Arg28 is the residue to notice first on this surface. It sits in a loop of the target, a GAF domain-containing protein from Silvanigrellales, and its long, positively charged side chain stands at the edge of an otherwise greasy patch. That patch is built from two helical stretches: Val19, Leu22 and Leu23 on one, Ile137, Leu140 and Ile141 on the other. Charged residues ring it, with Glu25 near Arg28, Asp130 and Lys136 along one side, and Lys144 at the far end.

Target sequence: MIDSYLSSETDWLAQICNVTALLYESLREINWLGFYLLKEKELILGPFQGKMACTRIALDKGVCGAAATQLKTLRVDNVHKFEGHIACDSATFSELVIPLFYPNRKPAIETLIGVLDIDSPVFARFSETDQKGLEKIAELISSKISFPNAPKLFE

The binder is a 76-residue minibinder. Its fourth helix lies over the greasy patch, presenting Leu63, Leu64, Val67, Val68, Leu70 and Leu71. Its second helix brings Val25 to Glu139 and Leu140, and Glu29 to a salt bridge with Lys144. A loop before helix 4 runs past Arg28, where the backbones of Val52, Gln55 and Gly56 all hydrogen-bond to it.

Starting design: MPLSEEEFERLLREIEEAVEEVESVEEAERLVEEFRERYPDIDFDEFVRMVVREQGSIDPKLLLFMVVYLLMRGRR

Structure prediction before any mutation:
Amino acid sequence: MIDSYLSSETDWLAQICNVTALLYESLREINWLGFYLLKEKELILGPFQGKMACTRIALDKGVCGAAATQLKTLRVDNVHKFEGHIACDSATFSELVIPLFYPNRKPAIETLIGVLDIDSPVFARFSETDQKGLEKIAELISSKISFPNAPKLFE
Amino acid sequence: MPLSEEEFERLLREIEEAVEEVESVEEAERLVEEFRERYPDIDFDEFVRMVVREQGSIDPKLLLFMVVYLLMRGRR
Repeated sequence: MIDSYLSSETDWLAQICNVTALLYESLREINWLGFYLLKEKELILGPFQGKMACTRIALDKGVCGAAATQLKTLRVDNVHKFEGHIACDSATFSELVIPLFYPNRKPAIETLIGVLDIDSPVFARFSETDQKGLEKIAELISSKISFPNAPKLFE
Repeated sequence: MPLSEEEFERLLREIEEAVEEVESVEEAERLVEEFRERYPDIDFDEFVRMVVREQGSIDPKLLLFMVVYLLMRGRR
């Protein structure tokens, strides 16, 4: 017990709040960065930095919903050309959404934790290099942070 | 211990050079551990704050190092 207090933070919410702040402070030319966590059949607003956002996103809506259902990163150079875009913040021109999965599991809706969503007021803000780097960071987040249980596979 | 501007710049160069070869999360974790062991008196929280404050653009591999540090900090 004492070692836990003298070691790294273990509470998932505290950890992800600090990661959110660090990422937001470290990325230039973005206006929103945060997580939407899968709860039952929709994405629920989690920790974020930026202006007020949609609290719930259906799995068939927006870039976030599409990334969650397609189980892959979506890098959108112009959100206004994206079919089904949700206008939670009219200042956004580009968006990068990276799904997070419980570690050591194949990507699937059953292993989906949620998504990391990053918005920018700049057209085509996110390069392939940005995407690959942030995907590695998302992998780290999902492997080190003990998110609350997803629906169990054998219930 | 507080980081002088000279110590910050030296440390930043060392880390930037080291992260150039990082290709995986596991390699980044090992590297963070190595730097913390090499420099046990360095305040890496302050280092991270200085990077964020003073760099106009942060390389994704340096950012990965910083996130690894953030999630591993404490007695490490």

Everything below, structures and effects alike, is a model's prediction, and no experiment has tested any of it. Each mutant is compared with the reference, meaning the best design so far, which at the outset is the starting design.

The first mutant carries three edits: glutamine in place of Glu5 on helix 1, valine in place of Ile58 in the loop, and leucine in place of Pro60 at the start of helix 4. Together they are predicted to improve binding, and the mutant becomes the reference. Pro60 only grazes the target's Thr129 and Gly133, whereas Leu60 rests against Asp130, Gly133 and Leu134. Val58 stays against Ser26 and adds a backbone-to-backbone hydrogen bond there. Residue 5 has no steady contact either way. The larger apolar side chain at 60 probably helps by covering more of the target, though the three edits are not separated here.

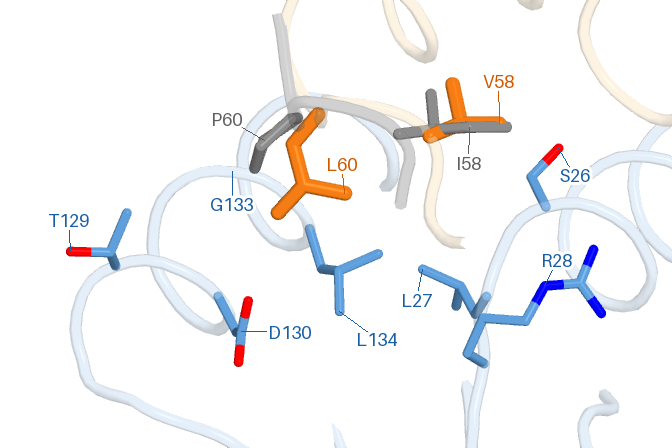
Leucine in place of Pro60 and valine in place of Ile58, near the target's Ser26, Asp130, Gly133 and Leu134, with the old side chains gray, the new ones orange and the target's residues blue. These views use one predicted model apiece and draw its polar contacts as dashes; some don't hold up in repeat predictions, and the text doesn't count them.

Next comes glutamate in place of Gly56, in the loop beside Arg28. This edit is expected to leave affinity about where it was, so the reference stands. The backbone of residue 56 hydrogen-bonds to Arg28 before and after. The new acid might be expected to pair with that arginine, but the model shows no salt bridge. Nearby, Ser57 loses its contact with Arg28 and Val58 its backbone bond to Ser26.

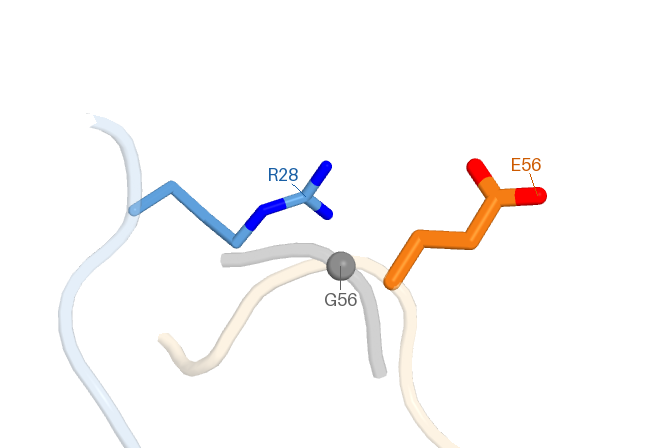
Glutamate in place of Gly56, beside the target's Arg28.

Asparagine in place of Glu33, on helix 2, is predicted to make no real difference to binding, and the reference is kept. Neither side chain has a steady contact with the target, which fits the flat result: a negative charge is removed, but from a spot away from the interface.

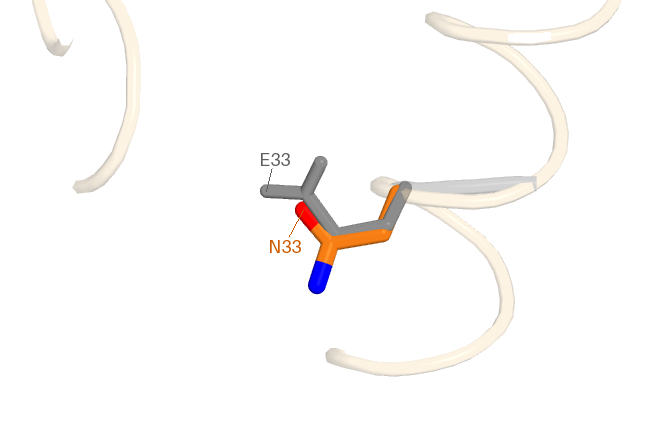
Asparagine in place of Glu33, with no target residue close enough to be drawn.

Another mutant changes three positions on helix 4: serine in place of Val67, threonine in place of Leu70 and phenylalanine in place of Leu71. The set is predicted to impair binding and is dropped. In the reference, Val67 lies against Val19 and Leu140, and Leu70 against Asn18 and Val19. Ser67 and Thr70 make only glancing contacts. Phe71 keeps all its predecessor's neighbors, adds Gln15, and gains a backbone hydrogen bond to Ser8. The likely cost is the loss of apolar surface at 67 and 70, but the mutant cannot divide the blame.

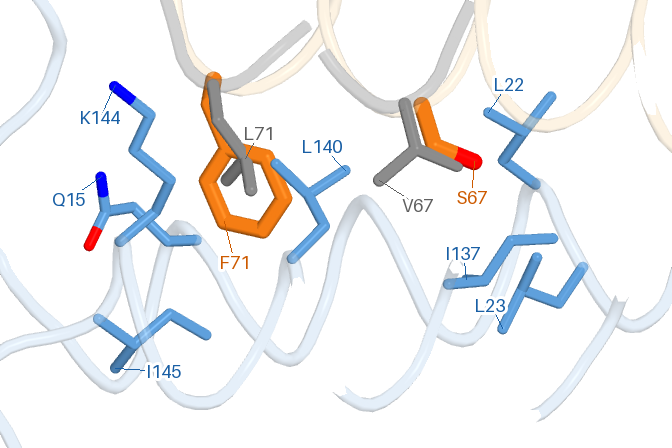
Phenylalanine in place of Leu71 and serine in place of Val67, near the target's Leu22, Ile137, Leu140 and Lys144.

Three edits come together again: histidine in place of Ser57 in the loop, isoleucine in place of Val67 and valine in place of Leu71, both on helix 4. This mutant is expected to reduce affinity sharply, and the reference is unchanged. Two of the new side chains look well placed. His57 touches Leu27 and Arg28 and hydrogen-bonds to the backbone of Arg28, while Ile67 reaches Leu23 and Ile137 as well as Val19 and Leu140. At 71, however, leucine's contacts with Val19, Leu140, Lys144 and Ile145 shrink to Lys144 alone, and the unedited Leu70 loses Asn18 and Val19. The shorter valine may leave the end of the patch poorly filled.

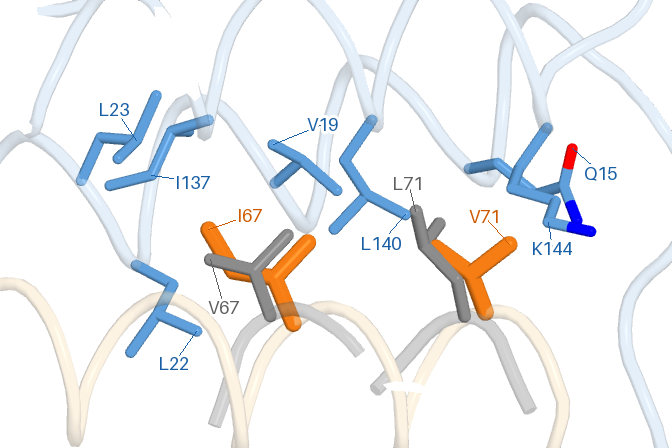
Isoleucine in place of Val67 and valine in place of Leu71, near the target's Val19, Leu23, Ile137, Leu140 and Lys144.

Lysine in place of Leu71 tests that position alone, and it is predicted to diminish binding severely. The reference does not move. Leucine here lies against Val19, Leu140, Lys144 and Ile145. With lysine, the model no longer settles on a trustworthy arrangement, so there are no new contacts to read. A plausible reason is that the edit places a positive charge among apolar residues and close to the target's own Lys144.

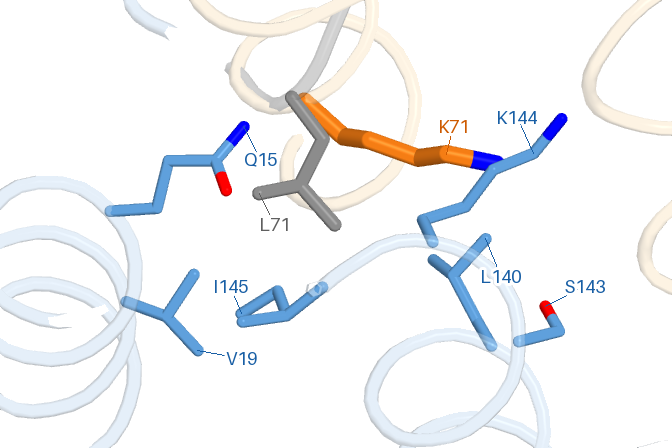
Lysine in place of Leu71, laid onto the earlier design's pose, near the target's Val19, Leu140, Lys144 and Ile145.

Isoleucine in place of Leu60, at the start of helix 4, is also a single edit. It is predicted to impair binding, so leucine stays. Ile60 keeps Gly133 and Leu134 but gives up Asp130. Further along the helix, Leu64 loses Leu140, and Val67 exchanges Val19 for Ile137. The two side chains are equally greasy, so the difference presumably lies in shape: the branched one seems to fit less well.

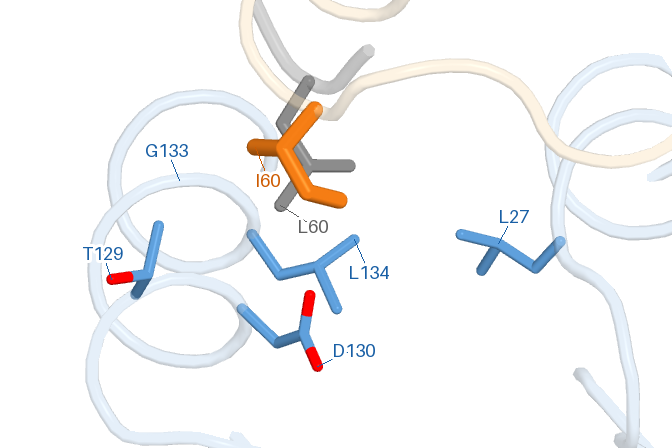
Isoleucine in place of Leu60, near the target's Leu27, Asp130, Gly133 and Leu134.

The following mutant combines proline in place of Val52 and glutamate in place of Gly56, both in the loop, with leucine in place of Met72 on helix 4. It is predicted to boost binding and becomes the new reference, carrying all three edits. Val52 gives up its contact with Glu25, and Pro52 finds no steady one. The neighboring Arg53 instead takes over Glu25, forming a salt bridge and also touching Ser26. Glu56 merely brushes Arg28, and residue 72 has no steady contact before or after. The new pairing of opposite charges is a likely contributor. Glutamate at 56 made little difference alone, but the other two edits are not separated.

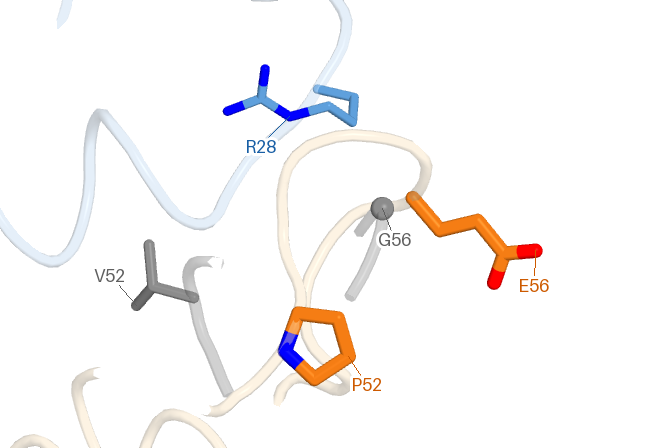
Proline in place of Val52 and glutamate in place of Gly56, with the old binder laid onto the new pose, near the target's Arg28.

Glutamine in place of Ser24, in the loop before helix 2, is joined by phenylalanine in place of Leu64 and glutamine in place of Leu70, both on helix 4. The combination is predicted to impair binding, and the reference holds. Phe64 touches the same three residues as leucine did, Lys136, Ile137 and Leu140. Gln70 loses Val19 and only skims Asn18, and residue 24 has no steady contact in either version. Putting a polar side chain at 70 probably hurts, although Val25 also loses Glu139 and Arg75 its hydrogen bond to the backbone of Lys144.

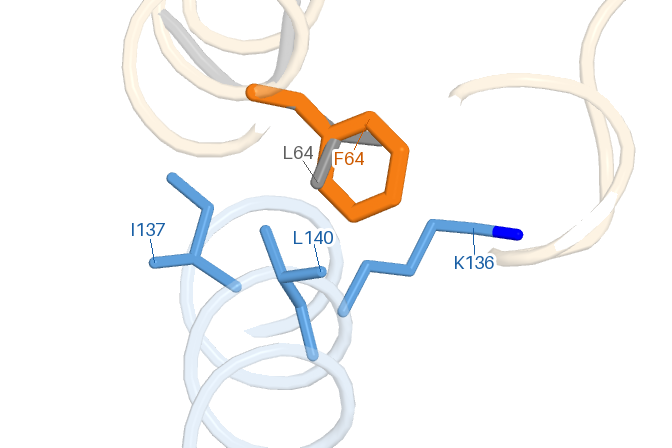
Phenylalanine in place of Leu64, near the target's Lys136, Ile137 and Leu140.

Alanine in place of Val68, on helix 4, is a single edit. It is predicted to improve binding, and alanine is carried into the reference. Val68 rests against Leu140, which Ala68 hardly reaches. In exchange, Glu29 on helix 2 now lies along both Leu140 and Lys144. The smaller side chain may simply make room for that glutamate.

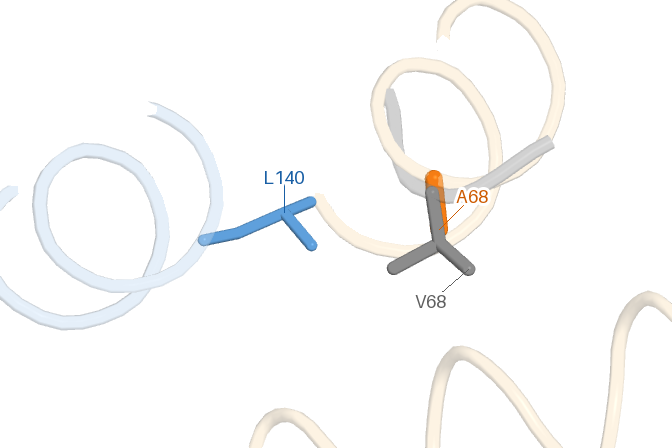
Alanine in place of Val68, near the target's Leu140.

On helix 4, asparagine in place of Leu60, tyrosine in place of Leu70 and glutamine in place of Gly74 are tried together. They are expected to reduce affinity, and none is kept. Asn60 retains Gly133 but loses Asp130 and Leu134. Tyr70 still covers Asn18 and Val19 and adds a hydrogen bond to Asn18, while the backbone of Gln74 bonds to Ser8. Despite these gains the set falls short, perhaps because polar asparagine covers less of the target at 60.

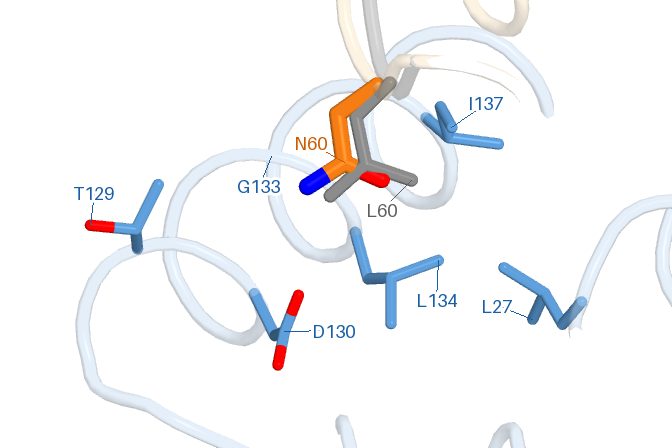
Asparagine in place of Leu60, near the target's Asp130, Gly133, Leu134 and Ile137.

Proline in place of Arg76, the binder's final residue, is predicted to leave binding about the same, and the reference remains. Neither residue has a steady contact. Arg75 next door ends up with its positive charge close to that of Lys144, with no clear penalty.

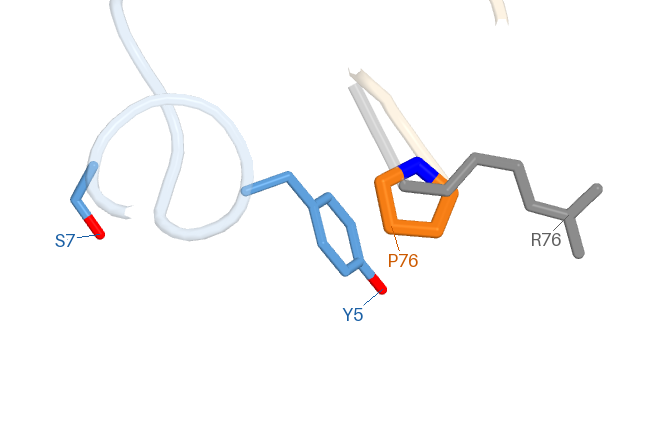
Proline in place of Arg76, near the target's Tyr5 and Ser7.

The next set, all on helix 4, is valine in place of Leu64, valine in place of Ala68 and leucine in place of Arg75. It is predicted to impair binding severely, and the reference is untouched. Val64 keeps Ile137 but loses Lys136 and Leu140. Val68 returns to Leu140, and Glu29 withdraws from it. Leu75 cannot make arginine's hydrogen bond to the backbone of Lys144. The shorter side chain at 64 probably contributes, but three changes at once leave the shares unknown.

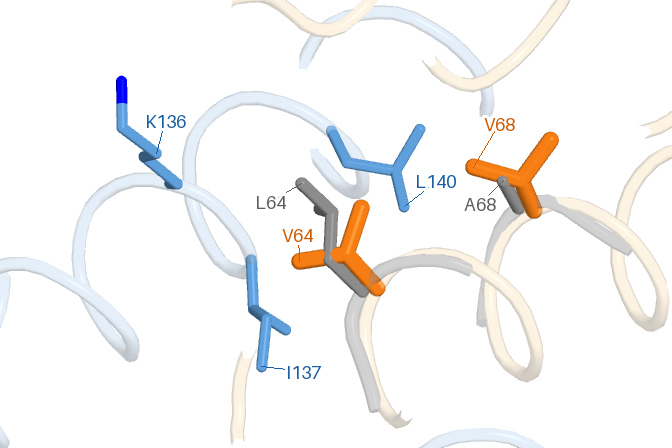
Valine in place of Leu64 and valine in place of Ala68, near the target's Lys136, Ile137 and Leu140.

Proline in place of Ser24 in the loop, glutamine in place of Leu60 and alanine in place of Leu70 form another triple. This mutant is predicted to diminish binding and is set aside. Gln60 hydrogen-bonds to Asp130 and stays on Gly133, yet it loses Leu134. Ala70 only brushes Val19 and Leu22, and Pro24 drops a faint contact with Lys136. Less apolar coverage at 60 and 70 is the likeliest common cause.

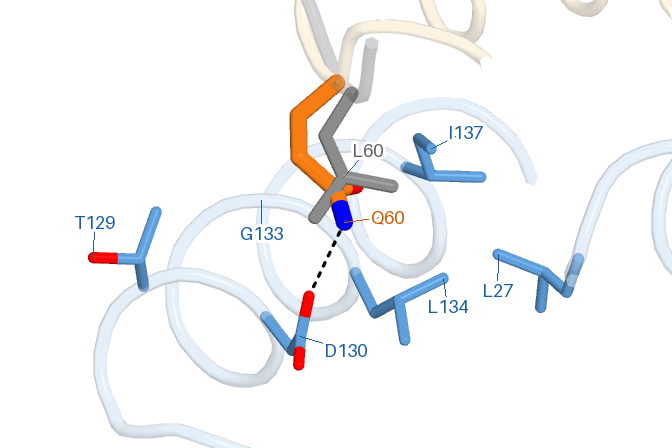
Glutamine in place of Leu60, near the target's Asp130, Gly133, Leu134 and Ile137.

Phenylalanine in place of Glu23 in the loop is combined with phenylalanine in place of Leu64 and alanine in place of Leu70 on helix 4. Affinity is expected to fall, and the reference stays. Residue 23 hardly meets Lys136 in either form, and Phe64 again keeps all of leucine's neighbors. Ala70 loses Asn18 and Val19, probably because it is too small to cover them. Arg53 also loses its packing against Glu25, and Glu29 its contact with Leu140.

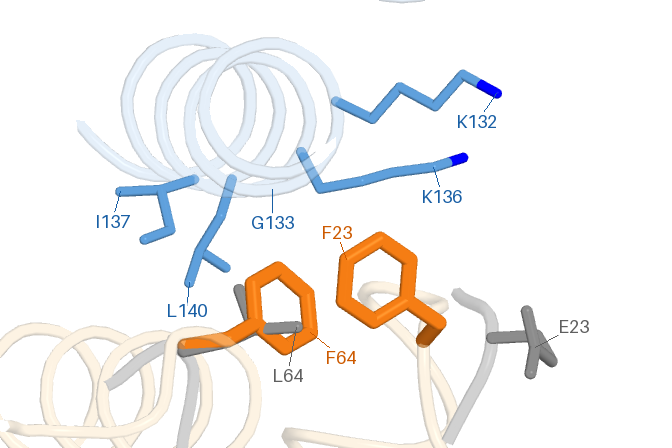
Phenylalanine in place of Leu64 and phenylalanine in place of Glu23, near the target's Lys136, Ile137 and Leu140.

Histidine in place of Ser24, aspartate in place of Leu64 and threonine in place of Leu70 make up a further mutant, which is predicted to impair binding heavily. The reference is retained. Asp64 has only slight contact with Lys136, Ile137 and Leu140, and Thr70 is similarly weak against Val19 and Leu22. Although Lys136 is close, no salt bridge forms. A charged side chain beside Ile137 and Leu140 is a probable part of the problem.

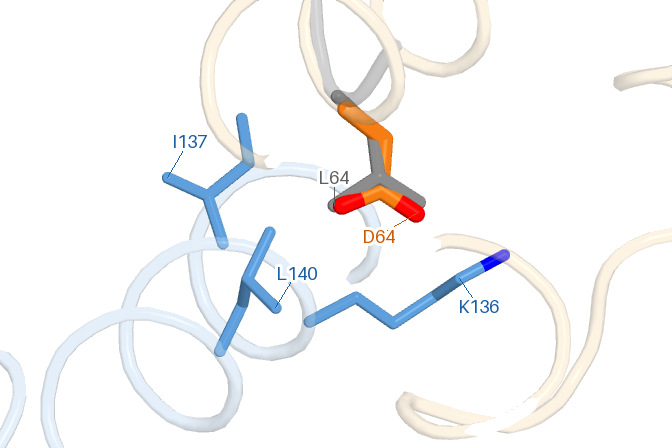
Aspartate in place of Leu64, near the target's Lys136, Ile137 and Leu140.

Threonine in place of Arg76, at the chain's end, is expected to leave affinity essentially unchanged, and it is not carried forward. Residue 76 again has no steady contact. Arg75 loses its hydrogen bond to the backbone of Lys144, apparently at little cost.

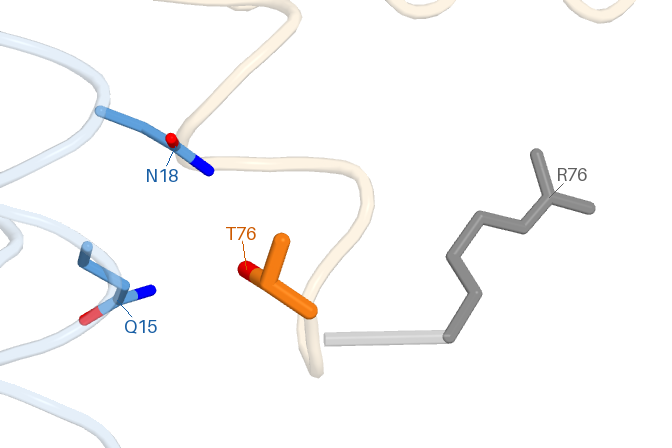
Threonine in place of Arg76, with the old binder laid onto the new pose, near the target's Gln15 and Asn18.

The best design overall is therefore the reference that gained alanine at 68. It also carries Gln5, Pro52, Glu56, Val58, Leu60 and Leu72, and is predicted to bind far better than the starting design.

Final design: MPLSQEEFERLLREIEEAVEEVESVEEAERLVEEFRERYPDIDFDEFVRMVPREQESVDLKLLLFMVAYLLLRGRR

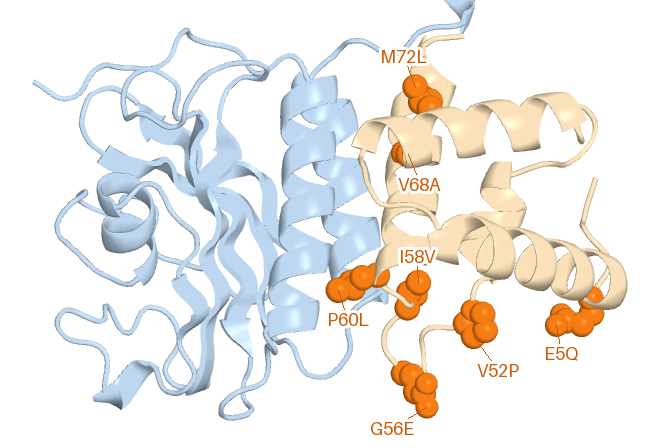
The whole final complex, with the target pale blue, the binder pale orange, and the side chains that differ from the start shown as orange spheres.

What this target wants, as far as the predictions go, is a greasy helix with charged partners at its edges. Position 71 gives the firmest lesson. They favor leucine there, against Val19, Leu140 and Ile145; lysine alone is strongly disfavored, while valine and phenylalanine appear only in losing combinations. Position 60 also favors leucine, over isoleucine in a direct test and over asparagine and glutamine in mixed sets. At 64 and 70 leucine survives every challenge, but always alongside other edits, so the case against each replacement is weaker. Even those that keep their contacts, phenylalanine at 64 and tyrosine at 70, come only in losing sets.

Bigger is not always better: at 68, facing Leu140, the predictions favor small alanine over valine. Around the rim they favor acid against base, with the binder's Glu29 on Lys144 and its Arg53 on Glu25, though neither residue was itself varied. The things to avoid are a positive charge at 71 and, with less certainty, polar or shortened side chains at 60, 64 and 70. Positions 33 and 76, away from steady contact, tolerate the changes tried and offer little to gain.